A lone tryptophan sits in the C-terminal loop of the target, a bacterial C4-type zinc ribbon domain-containing protein, at the edge of a largely helical binding site. All structures and binding effects described here are predicted by computation, not measured in a laboratory.

Target: MEKSQLELLVALQDLDMMIEEISEVKRLGFSAEREEELRKAREELANKIKKPLVYSYEKLKKRYKRAIVPVGEDNTCLGCFIKLPTSLSSIGRTDAEVIYCEGCGRILYWLS

Starting 90-residue minibinder: QESLFRKMLKVVHEAEKNGGKLDESIIKKMRKVFSDILEEEDFILALIFLWRLKKLAKTSKDKKFVKKLYKEYKKALKEEEKKEKKKKKQ

The predicted pose of the binder on its target:
Amino acid sequence: MEKSQLELLVALQDLDMMIEEISEVKRLGFSAEREEELRKAREELANKIKKPLVYSYEKLKKRYKRAIVPVGEDNTCLGCFIKLPTSLSSIGRTDAEVIYCEGCGRILYWLS
Amino acid sequence: QESLFRKMLKVVHEAEKNGGKLDESIIKKMRKVFSDILEEEDFILALIFLWRLKKLAKTSKDKKFVKKLYKEYKKALKEEEKKEKKKKKQ
Repeated sequence: MEKSQLELLVALQDLDMMIEEISEVKRLGFSAEREEELRKAREELANKIKKPLVYSYEKLKKRYKRAIVPVGEDNTCLGCFIKLPTSLSSIGRTDAEVIYCEGCGRILYWLS
Repeated sequence: QESLFRKMLKVVHEAEKNGGKLDESIIKKMRKVFSDILEEEDFILALIFLWRLKKLAKTSKDKKFVKKLYKEYKKALKEEEKKEKKKKKQ
């Protein structure tokens, strides 16, 4: 399945949050042995991401609960709430590049 | 040519904008996307989807819907595991 680097990063963040919330995964009916399955899936997914991007993501995760945050409809970083340049939206909506917030350094994504 | 991952993110976002409530229109879209994910045998994406839905579901009705999808996931996963065991014996 050909996913953009940004899509892979968002999925990686979801997997990391799931691993961190293992007790909630257990309440969904997954046993403790699925932790190993999740960690294996996490590593396999990370291997599909360009190494500099994984490095950037990992550094951001040390500082923030969410390293990757959405951009609001008003061009606002929903991590640090600065207003982003409007020109950034046209580039960001293509998913061709991974774009970082000028204010907090978090990775940005646009849904539309 | 939108990826299933992108479709999942959009329908989850639609539910978030609806205050986390899963109305009939949202449920119909979620069932379609989830079914397509299972058909593609993308079990990690299915699990991500279920995890996001678990965080959204507040009412008894919505929790029941999530539990139904989880049962479909477990059934599909078991069928895949049987298929892999059959291949190893060949």

Each design edits the parent, the best binder so far. Residues belong to the binder unless marked as the target's.

## Design 1

Q: K54 in helix 3 rests on target L28, and L77 in helix 4 grazes target R34. What do K54R and L77Y do?

A: The pair is predicted to boost binding and is carried forward. Y77 hydrogen-bonds to target E37 and Y73 to target R34, while R54 has no stable contact here. Tyrosine probably suits this charged patch better than leucine, though neither edit is isolated.

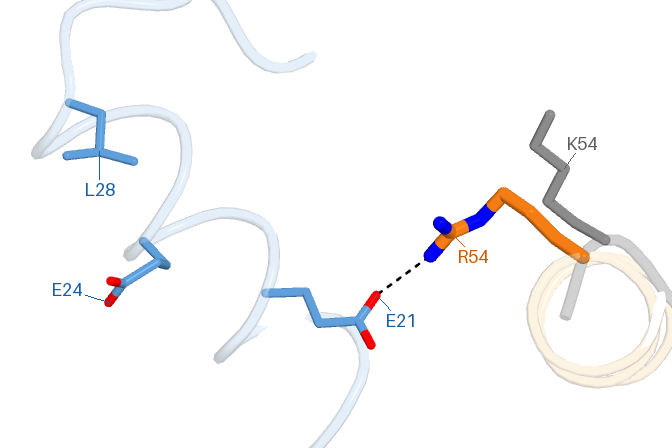
K54R (old side chain gray, new orange) with target E21, E24 and L28 (blue). Only one of the repeated predictions is pictured each time, with dashes for its possible hydrogen bonds; the text counts only contacts that most of the models share.

## Design 2

Q: Loop residue S3 hydrogen-bonds to target E7, and Y73 in helix 4 to target R34. How do S3T and Y73H fare?

A: Together they are predicted to boost binding, giving a new parent. T3 keeps the hydrogen bond and nestles against target M1 and E7, whereas H73 only brushes target R34. Threonine's extra methyl may add useful packing.

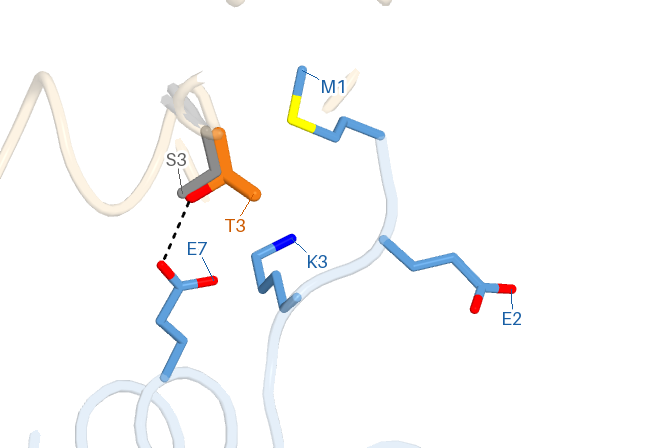
S3T with target M1, K3 and E7.

## Design 3

Q: Loop residue E2 grazes target M1, and I48 in helix 3 covers target A11, D14 and L15. What follows from E2D and I48E?

A: They are predicted to diminish binding, so the parent stays. The binder docks differently, with E48 reaching target R66 and Y109 and D2 free. A carboxylate probably fits poorly on a hydrophobic patch beside target D14.

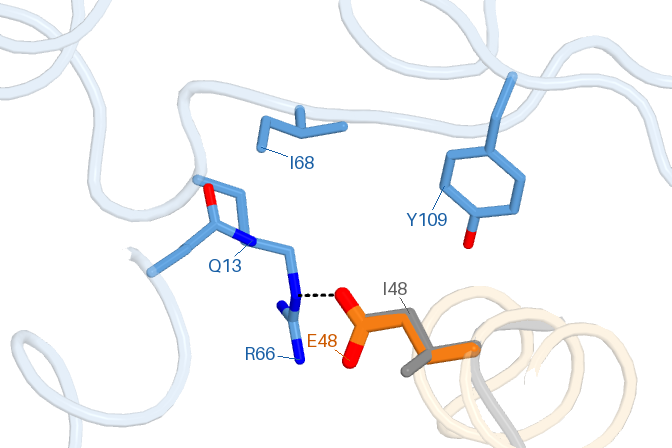
I48E with target R66 and Y109, the old binder overlaid on the new pose.

## Design 4

Q: H13 in helix 1 leans on target L111, while K67 in helix 4 has no lasting contact. Do H13Y and K67L matter?

A: Predicted binding is about level, and neither is kept. Y13 still meets target L111, suggesting that either ring serves.

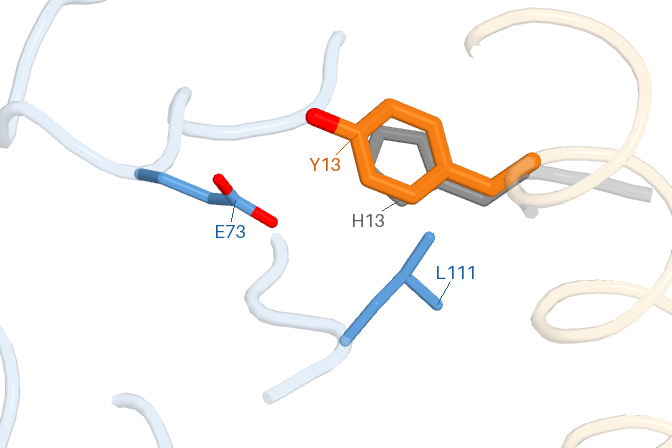
H13Y with target E73 and L111.

## Design 5

Q: F5 in helix 1 lies across target K3, E7, V10 and A11, while E80 in helix 4 has no steady partner. What about F5Q and E80A?

A: Modelled binding hardly changes, and the parent stays. Q5 contacts only target E7, but hydrogen-bonds to its backbone, perhaps offsetting the lost packing.

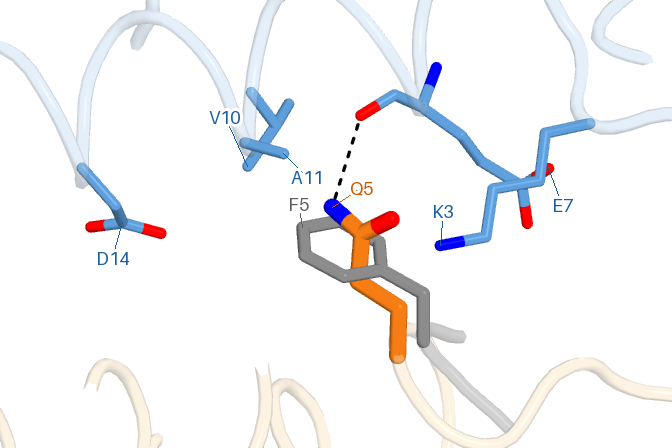
F5Q with target E7, V10 and A11.

## Design 6

Q: R6 in helix 1 forms salt bridges with target E7 and D95 and hydrogen-bonds to the backbone of target W110. H13 touches target L111. What do R6M and H13Y bring?

A: They are predicted to diminish binding greatly and are dropped. Uncharged M6 merely rests on target E7, while Y13 retains target L111. Since design 4 tolerates H13Y, losing arginine's polar network is the likely cause.

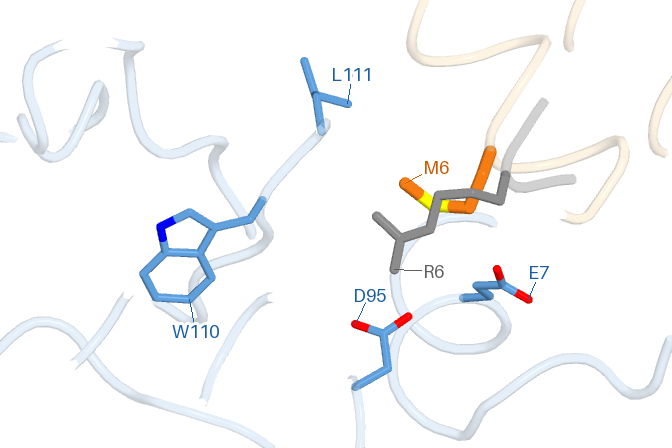
R6M with target E7, D95 and W110.

## Design 7

Q: N-terminal Q1 brushes target M1, and Y70 in helix 4 sits against target L28. How do Q1N and Y70S compare?

A: Computed binding holds steady, and the parent remains. N1 is free, and S70 hydrogen-bonds to the backbone of target L28, so the ring appears dispensable.

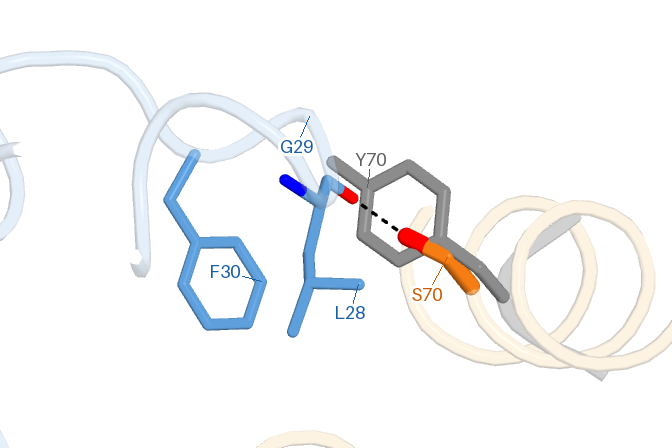
Y70S with target L28, G29 and F30.

## Design 8

Q: In helix 3, W51 spans target D14, M17 and M18. In this parent, R54 pairs with target E24, near target R27 and against target L28. What happens with W51V and R54E?

A: The edits are predicted to diminish binding sharply and are discarded. The binder shifts, V51 keeps only target M18, and E54 pairs with target R34. Valine probably cannot cover the methionines as tryptophan does, though the charge reversal may contribute.

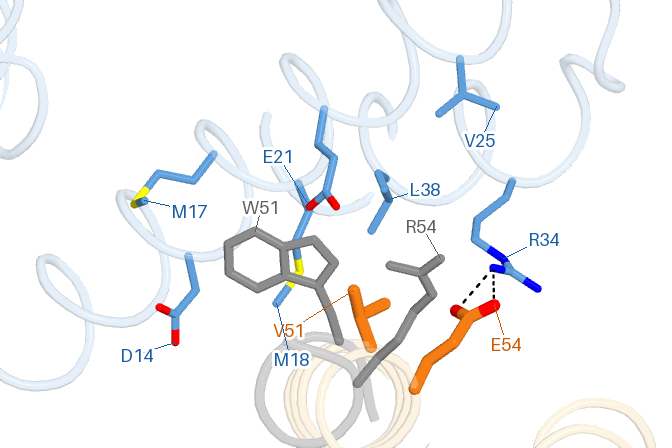
W51V and R54E with target M17, M18 and R34.

## Design 9

Q: I44 in helix 3 contacts target L15 and A41. Y77 lies against target R34 and hydrogen-bonds to target E37. What do I44F and Y77H change?

A: They are predicted to diminish binding, leaving the parent in place. F44 retains only target L15, which I48 loses, and H77 disengages. Phenylalanine may crowd its neighbour, or histidine may lack tyrosine's reach.

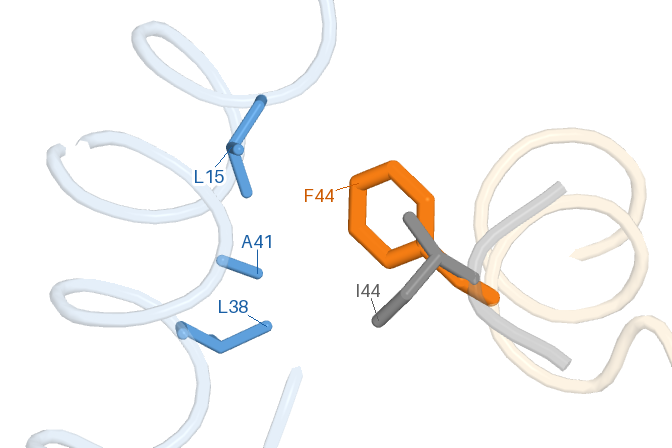
I44F with target L15, L38 and A41.

## Design 10

Q: F5 covers the target helix around V10, and Y77 engages target R34 and E37. How do F5H and Y77K perform?

A: This pair is predicted to diminish binding and is set aside. H5 keeps just target E7 and V10, and R6 loses its bridge to target E7. K77 forms a salt bridge with target E37, apparently too little compensation.

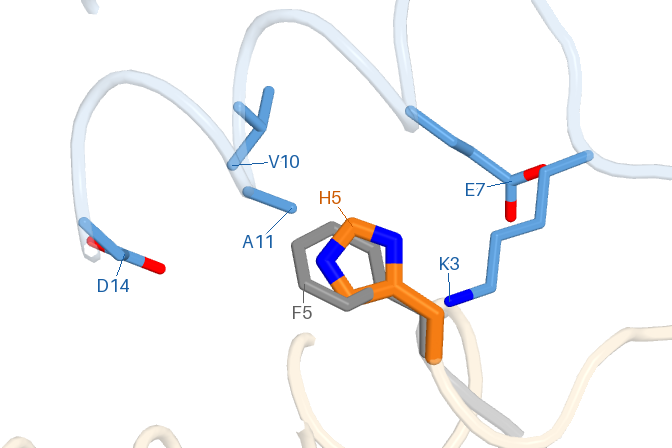
F5H with target E7, V10 and A11.

## Design 11

Q: Loop residue D42 forms a salt bridge with target K3, and Y70 touches target L28. What comes of D42T and Y70E?

A: Predicted binding is much the same, and the parent stays. Both contacts vanish, suggesting that neither is essential.

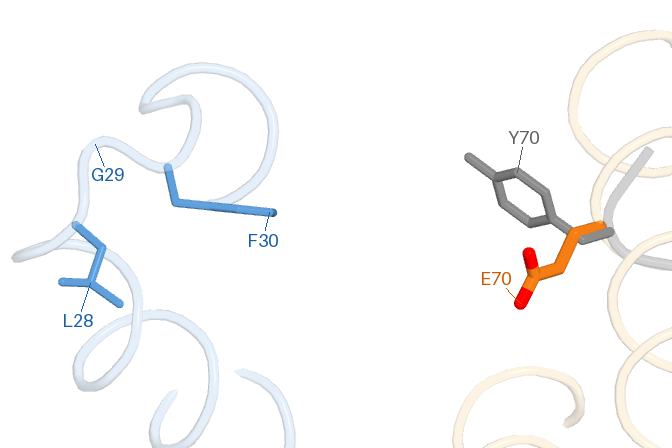
Y70E with target L28, G29 and F30.

## Design 12

Q: In helix 1, L9 fits against target V10 and L111, and K17 pairs with target E73. What about L9W and K17H?

A: They are predicted to diminish binding severely and are rejected. W9 adds contact with target Y109, but H17 loses the salt bridge. That loss, tryptophan's bulk, or both could be responsible.

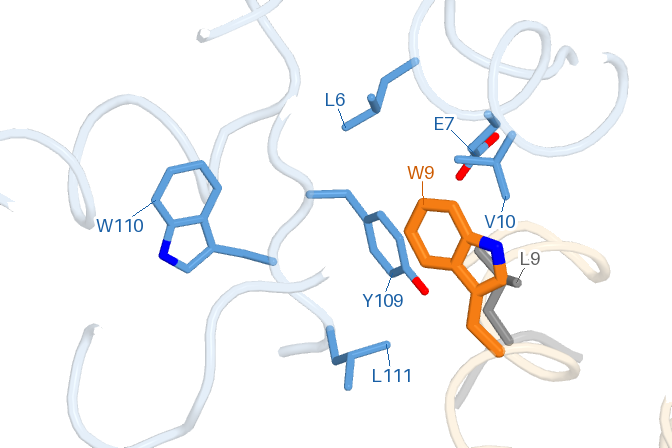
L9W with target V10, Y109 and L111.

## Design 13

Q: In helix 3, I48 covers target A11, D14 and L15, while R52 forms a salt bridge with target D14. What do I48S and R52Y do?

A: They are predicted to diminish binding greatly and are not kept. No reliable docking emerges, plausibly because hydrophobic bulk and a complementary charge disappear together.

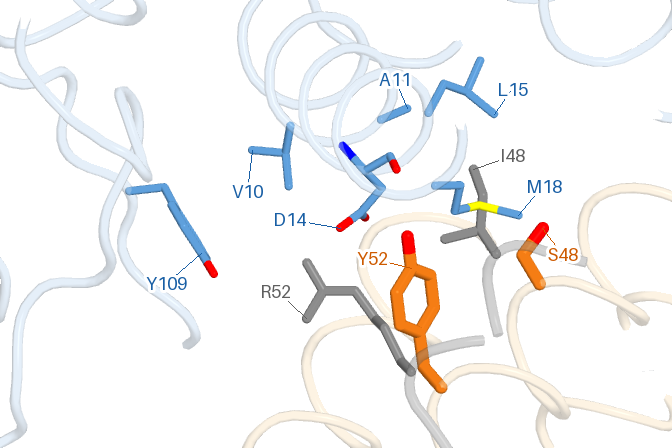
I48S and R52Y overlaid on the parent's pose, with target A11, D14 and L15.

## Design 14

Q: R6 links target E7, D95 and W110, and Y77 meets target R34 and E37. Where do R6V and Y77Q lead?

A: The combination is predicted to diminish binding steeply, so the parent stands. Q77 preserves the hydrogen bond to target E37, but V6 only touches target E7. As in design 6, the missing arginine is the main suspect.

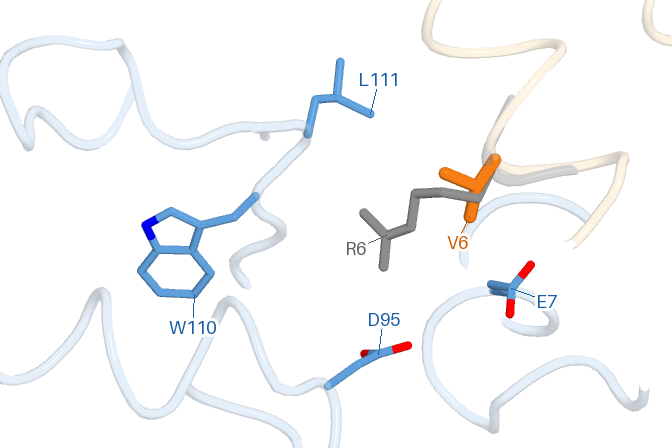
R6V with target E7, D95 and W110.

## Design 15

Q: T3 touches target M1 and hydrogen-bonds to target E7, while Y70 leans on target L28. How do T3W and Y70H fare?

A: They are predicted to diminish binding heavily and are dropped. W3 lies against target K3, E7 and L8 without the hydrogen bond, F5 loses target K3, and H70 is free. Position 70 tolerates other edits, which points toward the bulky tryptophan.

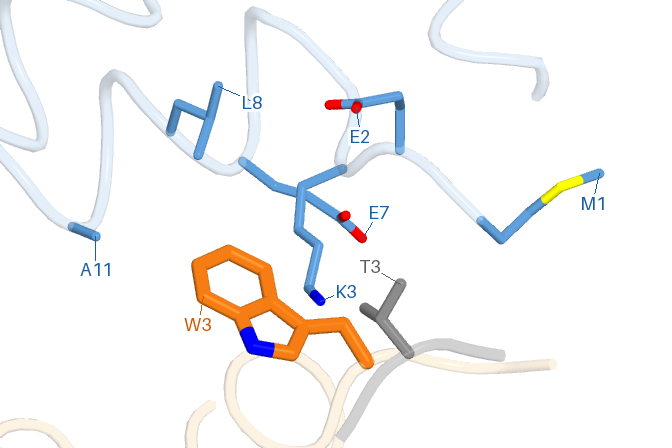
T3W with target K3, E7 and L8.

## Design 16

Q: E2 skims target M1, and F5 contacts target K3, E7, V10 and A11. What follows from E2Q and F5R?

A: Predicted binding diminishes greatly, and the parent stays. The binder cannot be placed with confidence. Because neutral glutamine is tolerated at position 5, arginine's charge or length may be the difficulty, although E2Q is untested alone.

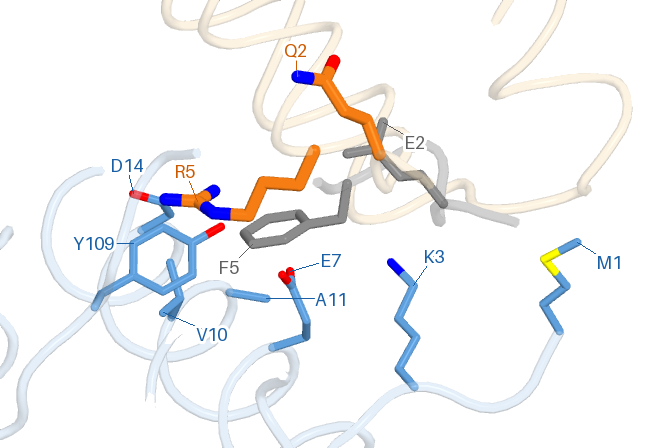
F5R and E2Q with target M1, K3 and V10.

## Design 17

Q: R6 bridges target E7 and D95, and L9 rests on target V10 and L111. What happens with R6I and L9I?

A: The pair is predicted to diminish binding sharply and is discarded. No trustworthy pose remains to inspect. The result matches the other R6 replacements, though β-branched isoleucines might also weaken helix 1.

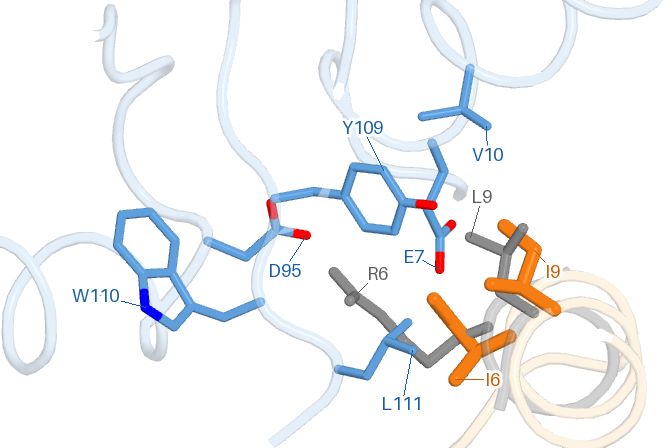
R6I and L9I with target E7, V10, D95 and L111.

## What this target wants

Design 2 is the overall best. It carries S3T, K54R, Y73H and L77Y, which together are predicted to boost binding greatly over the start.

Final sequence: QETLFRKMLKVVHEAEKNGGKLDESIIKKMRKVFSDILEEEDFILALIFLWRLRKLAKTSKDKKFVKKLYKEHKKAYKEEEKKEKKKKKQ

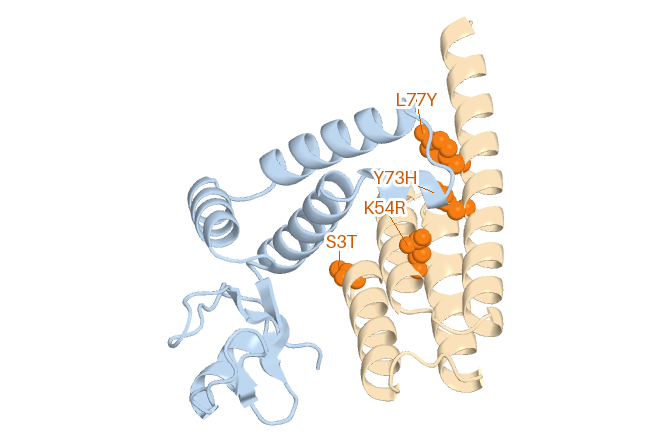
The final complex, with the target pale blue, the binder pale orange and changed side chains as orange spheres.

The predictions most consistently favor arginine at position 6, joining target E7, D95 and the W110 backbone. Nearby, they favor a small hydroxyl-bearing residue at 3, phenylalanine or glutamine at 5, leucine at 9, and lysine at 17 facing target E73.

Along helix 3, they favor hydrophobic I44, I48 and W51 over the target surface around L15 and M18, with R52 countering target D14. Tyrosine at 77 appears to suit target R34 and E37, while positions 13, 42 and 70 allow some variation.

Because the edits come in pairs, these individual preferences are inferences. The predictions argue against hydrophobic replacements for R6, extra bulk at 3, 9 or 44, arginine at 5, polar residues at 48 and a small side chain at 51.